Client: What chemical problem does this site pose?

Consultant: The target, a RimI-like ribosomal protein S18 acetylase from Brevibacteriaceae, presents a largely nonpolar helical face bordered by charged and polar groups. A binder has to cover the first while accommodating the second. All structures and outcomes here are computed predictions, not measurements.

Client: The target sequence is: MADGDISIVPLDEVDGQDLRDFLISAQSEFWDGKDLSEQHQPVWFRQFAHDGLIARRGSETVGYLLGSVPANGHAYIHLVATKSSARGSGIGRSLYGEFASKAEAEGATSIQATTVPDNASSIAFHSAMGYRAELVSDYAGPGQDRVLFELSLDSTD

The starting minibinder is: GKRNLRIALEKFFDSIKNSEGFEKFLKDFEEEIEYLEGIDSELAEELKEAVKSKDVEAFVKAFAKLIELYEDEVLDFFFDGGFDIPVYIEFD

Predicted complex (target, then binder):
Amino acid sequence: MADGDISIVPLDEVDGQDLRDFLISAQSEFWDGKDLSEQHQPVWFRQFAHDGLIARRGSETVGYLLGSVPANGHAYIHLVATKSSARGSGIGRSLYGEFASKAEAEGATSIQATTVPDNASSIAFHSAMGYRAELVSDYAGPGQDRVLFELSLDSTD
Amino acid sequence: GKRNLRIALEKFFDSIKNSEGFEKFLKDFEEEIEYLEGIDSELAEELKEAVKSKDVEAFVKAFAKLIELYEDEVLDFFFDGGFDIPVYIEFD
């Protein structure tokens, strides 16, 4: 499917501030109408540019992933979202698959991500991707509980 | 394996069952299963009943079925992003 295919490109192929400004203007499409600009600090688009990813359908941005892949240890997915009108195209799977391939090639032993405990879709998605989930009290500071997801990158199945 | 997934999910949901976040989780998840009604109305009803009754064991059983039987649908339609939403969201 040439015209409908999802392509994954490195985040640093675009200006990170332009991408951030676009996402803020498109929050109805990517953030369920919530203003998540404080979670999407400009510094993250610089710090995660090397390992971050953009999903495209043609020239249309349909998803993104901010994350880091160390030389070994834990790869980390900081923020990820997909365009709501593009659901059903496997965008999240494509972003996570590409990130996992990169993490494995660089020698990472696992991938970690977090979400808030009431994000049902994130919990369902990560469970289906084979991540285990653990509620971690005060993960982000006092009263800031998070669900910690982890996928091992060893060679089993 | 898949039995380990069910055991892990049961422990996880037991750990949050008495929190205000769990009630919000159940409400949000009910909204997400509207899509499932068109695919498997019996599983969707099972999930809805577990959410309504706040029965963790029944919910985990149905949730595991969803993942085991409809992995592709979960991966394609249940992805809402992995936002790290801070506690600073104001309530008014």

What about leucine in place of Glu71 and tryptophan in place of Leu75?

Consultant: The binder's Glu71 grazes the target's Ala128, while Leu75 nestles against Arg93, Phe125, Ala128 and Met129. The pair is predicted to weaken binding. No reliable pose emerges; perhaps tryptophan is too bulky for that niche.

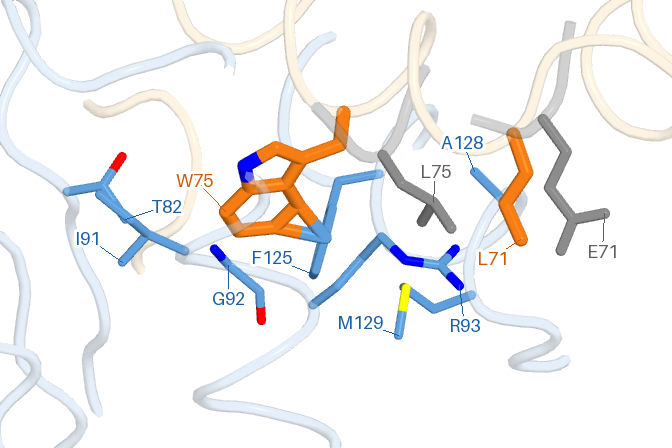
Tryptophan in place of Leu75 and leucine in place of Glu71, near the target's Arg93, Phe125 and Met129, with old side chains gray, new ones orange and target residues blue. Dashes in these pictures mark polar contacts in a single prediction; the text goes by what most predictions agree on, which may be fewer bonds.

Client: And tyrosine in place of Leu75, with threonine in place of Pro86?

Consultant: Leu75 occupies that niche, and Pro86 brushes the target's Gln39. This variant is expected to be a weaker binder, with an uncertain pose. Both aromatic replacements may crowd position 75, though neither comes alone.

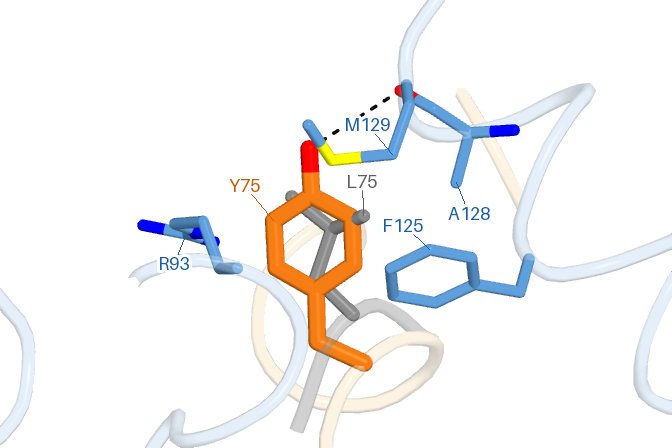
Tyrosine in place of Leu75, beside the target's Arg93, Phe125, Ala128 and Met129.

Client: Tyrosine in place of Phe12 and tryptophan in place of Ser15?

Consultant: Phe12 lies against the target's Ile123, Ala133, Glu134 and Val147; Ser15 just reaches Leu135. The swaps are predicted to weaken binding greatly. Without a dependable pose, a buried hydroxyl and excess bulk are only suspects.

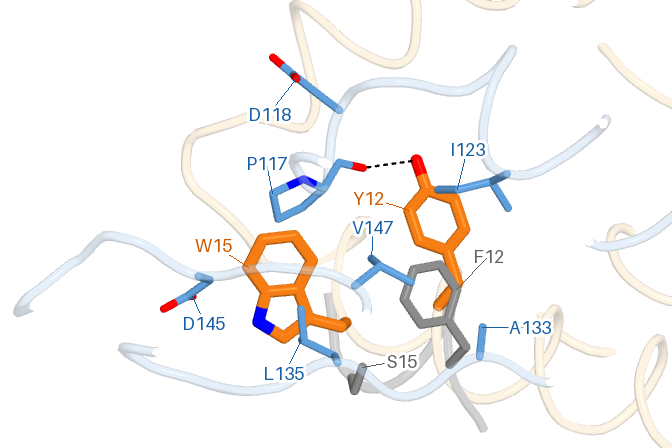
Tyrosine in place of Phe12 and tryptophan in place of Ser15, near the target's Ile123, Leu135 and Val147.

Client: What about glutamine in place of Phe77 and asparagine in place of Phe79?

Consultant: Phe77 rests on the target's Gly88, and Phe79 on Val80, Thr82, Gly92, Tyr96 and Phe125. Predicted binding hardly changes, so the starting design stays. Gln77 makes no lasting contact and Asn79 only light ones, but the binder shifts. Its Asp28 hydrogen-bonds to the target's Ala120 backbone and its Glu71 pairs with Arg93, possibly compensating.

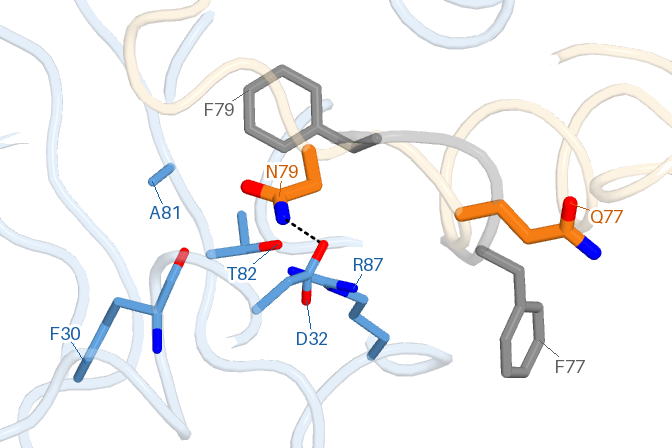
Glutamine in place of Phe77 and asparagine in place of Phe79, near the target's Phe30, Thr82 and Arg87.

Client: Asparagine in place of Tyr88?

Consultant: This binder loop residue has no stable contact with the target. The swap is predicted to strengthen binding, giving the best design so far. Asn88 has none either, although the binder's Phe79 gains a backbone hydrogen bond to the target's Thr82. The effect may be indirect, through loop shape.

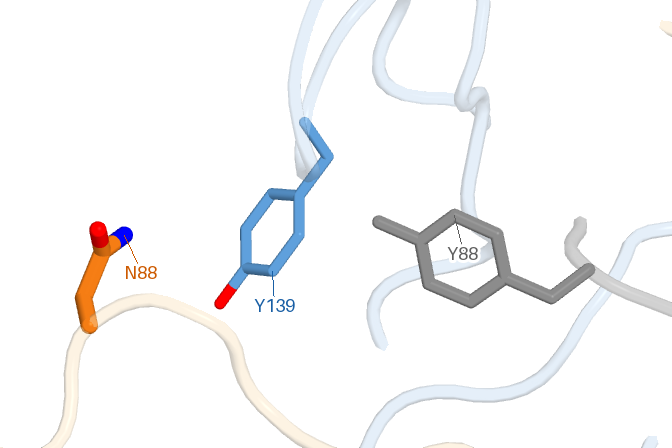
Asparagine in place of Tyr88, near the target's Tyr139.

Client: Building on that, lysine in place of Glu49 and arginine in place of Ile85?

Consultant: Glu49 doesn't engage the target, while Ile85 leans on its Leu79. Binding is expected to stay about the same, and neither swap is kept. Arg85 reaches the target's Asn119, but the bond to Thr82 disappears, perhaps cancelling any benefit.

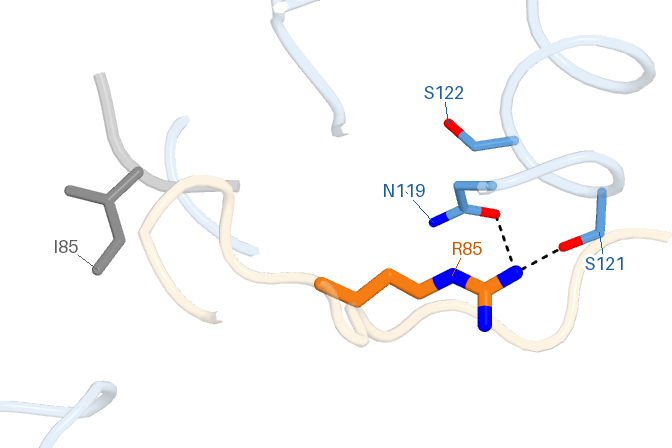
Arginine in place of Ile85, near the target's Asn119, Ser121 and Ser122.

Client: Valine in place of Ser15?

Consultant: Ser15 only skims the target's Leu135. A weaker binder is expected. Val15 finds no steady partner, and the binder's Lys24 loses its salt bridge to the target's Asp118. Branched valine may suit this helix poorly.

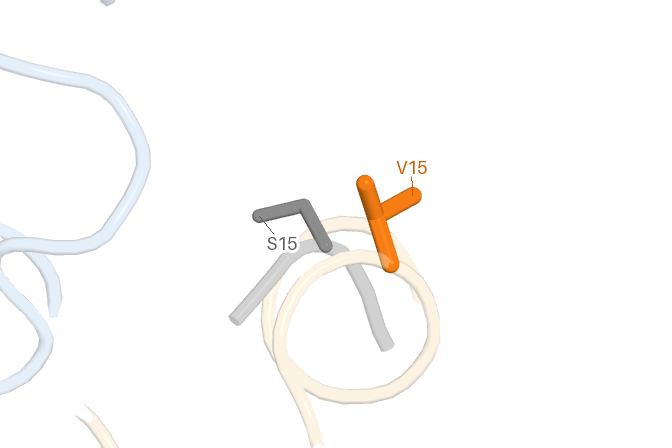
Valine in place of Ser15, with no target residue close enough to draw.

Client: Isoleucine in place of Leu75 and methionine in place of Phe78?

Consultant: Leu75 fills its niche; Phe78 touches the target's Ala124 and hydrogen-bonds through its backbone to Ser121. Together these are predicted to strengthen binding, and both join Asn88 in the best design so far. Ile75 keeps leucine's partners, while Met78 makes no persistent contact. Isoleucine may fit more snugly, but the contacts don't explain the gain.

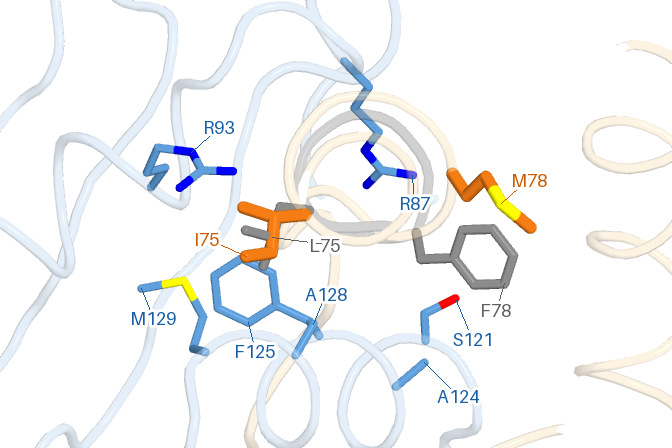
Isoleucine in place of Leu75 and methionine in place of Phe78, near the target's Arg93, Ser121, Ala124 and Phe125.

Client: Glutamate in place of Phe25?

Consultant: Phe25 covers the target's Ala120 and Ile123. This swap is predicted to weaken binding sharply. In a shifted pose, Glu25 hydrogen-bonds to Ala120's backbone but leaves Ile123 and approaches Asp118. Lost nonpolar packing and repulsion between acids probably both hurt.

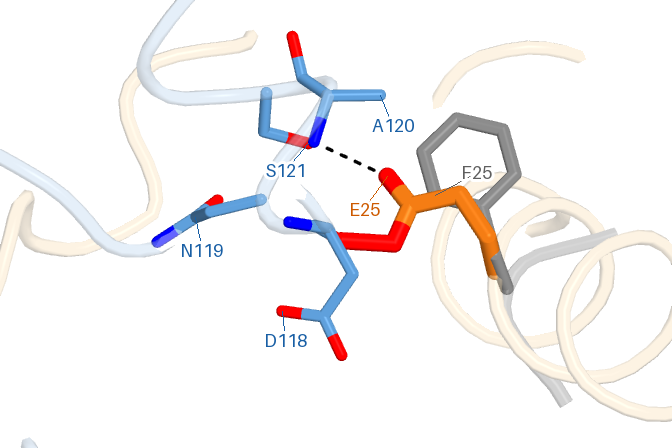
Glutamate in place of Phe25, near the target's Asp118, Asn119 and Ala120.

Client: Leucine in place of Phe63?

Consultant: Phe63 sits on the target's Ala124. The variant is expected to be a much weaker binder. Leu63 loses that contact, suggesting it takes a long side chain to reach so small a residue.

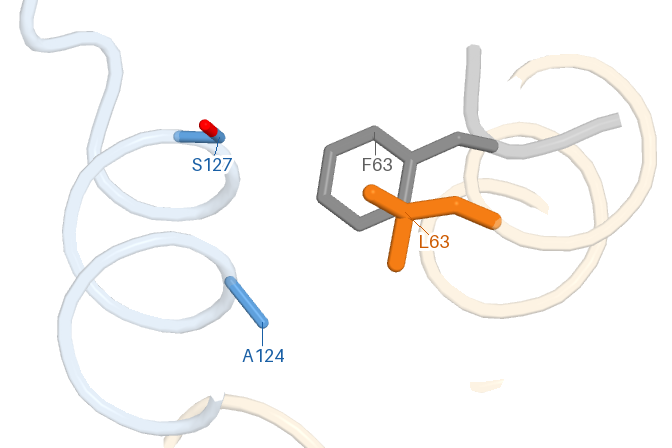
Leucine in place of Phe63, opposite the target's Ala124 and Ser127.

Client: How about methionine in place of Phe25?

Consultant: Again the ring being replaced covers the target's Ala120 and Ile123. Methionine is predicted to weaken binding, though less than glutamate. The pose moves, and Met25 meets Asp118 and Ala120 but misses Ile123. Nonpolar character apparently needs the ring's breadth too.

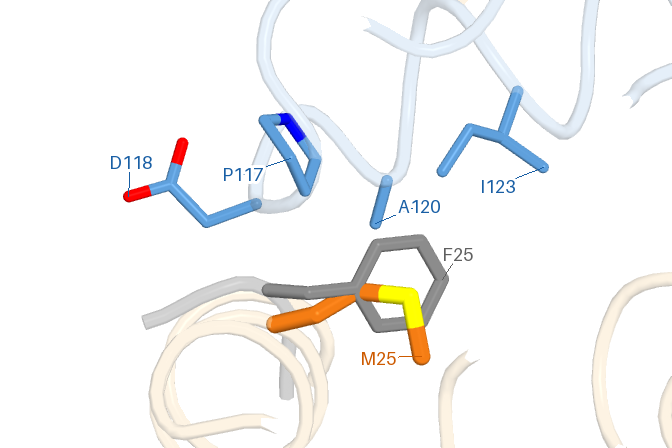
Methionine in place of Phe25, near the target's Asp118, Ala120 and Ile123.

Client: Valine in place of both Phe63 and Phe77?

Consultant: They contact the target's Ala124 and Gly88, respectively. Expect a far weaker binder. No trustworthy pose results; shortening position 63 could be enough, given leucine's outcome.

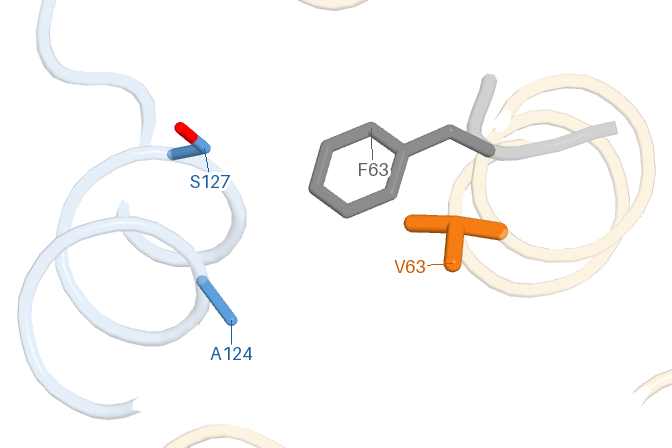
Valine in place of Phe63, opposite the target's Ala124 and Ser127.

Client: Asparagine in place of Phe79, by itself?

Consultant: In the best design so far, Phe79 packs only against the target's Phe125. The prediction is essentially unchanged binding, so phenylalanine stays. Asn79 retains that contact as the binder resettles, suggesting the ring is dispensable.

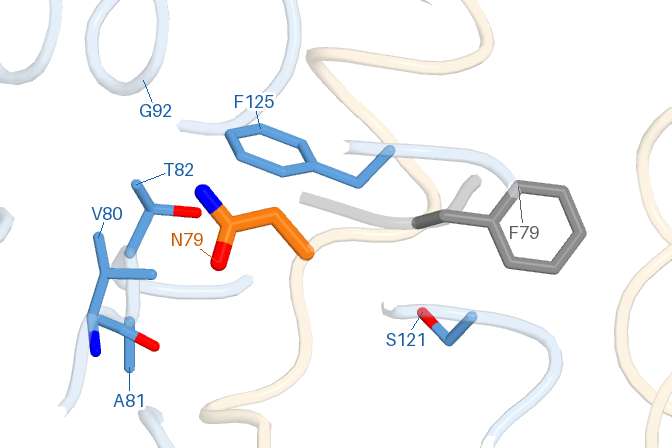
Asparagine in place of Phe79, near the target's Val80, Thr82 and Phe125.

Client: Valine in place of Phe25 and leucine in place of Phe77?

Consultant: The first ring spans the target's Ala120 and Ile123; the second meets Gly88. This combination is predicted to weaken binding severely. The binder shifts, and both smaller side chains merely brush the target. Other swaps at 25 make valine the likelier cause.

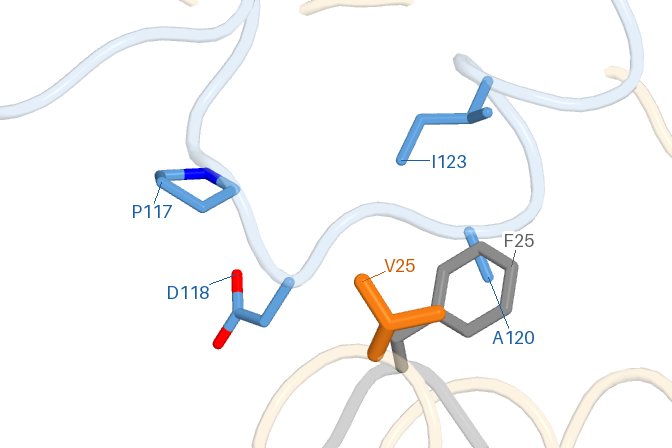
Valine in place of Phe25, near the target's Pro117, Asp118, Ala120 and Ile123.

Client: Tyrosine in place of Gly21 and arginine in place of Ile85?

Consultant: Gly21 grazes the target's Pro117 and Asp118, and Ile85 now only skims Leu79 and Val80. This variant is expected to be a stronger binder, and both swaps are kept. In an adjusted pose, Tyr21 packs against the target's Pro117 and Leu135 and hydrogen-bonds to Asp145, plausibly filling space glycine leaves empty. Arg85 lies along Leu36 and Leu79, and the binder's Asp80 gains a salt bridge to the target's Arg87. Neither swap can take sole credit.

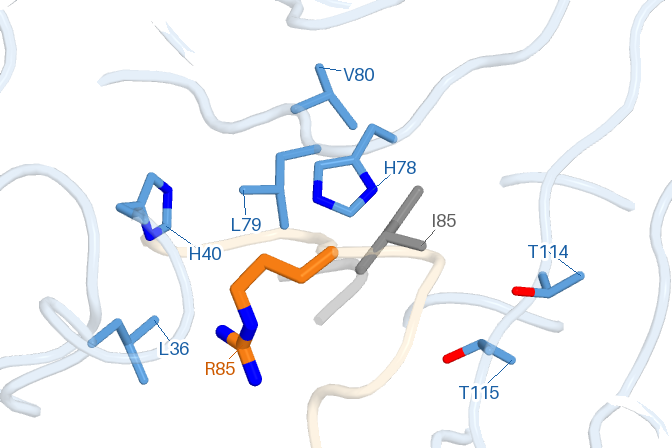
Arginine in place of Ile85, near the target's Leu36, His40 and Leu79.

Client: Which design is best overall?

Consultant: The one carrying Tyr21, Ile75, Met78, Arg85 and Asn88, predicted to bind far more strongly than the start: GKRNLRIALEKFFDSIKNSEYFEKFLKDFEEEIEYLEGIDSELAEELKEAVKSKDVEAFVKAFAKLIELYEDEVIDFMFDGGFDRPVNIEFD

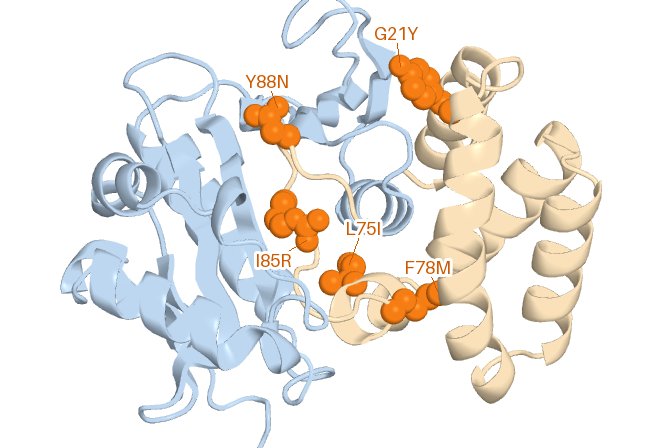
The final complex, with the target pale blue, the binder pale orange and changed side chains as orange spheres.

Client: So what does this target want?

Consultant: The predictions favor a nonpolar core: phenylalanine at binder positions 25 and 63 over the target's Ala120, Ile123 and Ala124, and, on evidence from paired swaps, Phe12 near Val147 and a compact aliphatic residue at 75 against Phe125 and Met129. Around it, they favor Tyr21 together with Arg85, asparagine at 88, and binder acids facing the target's Arg87 and Arg93. Position 79 tolerates a small polar residue. They disfavor shrinking the rings at 25 and 63, putting an acid at 25 beside the target's Asp118, valine at 15, and probably aromatic bulk at 75.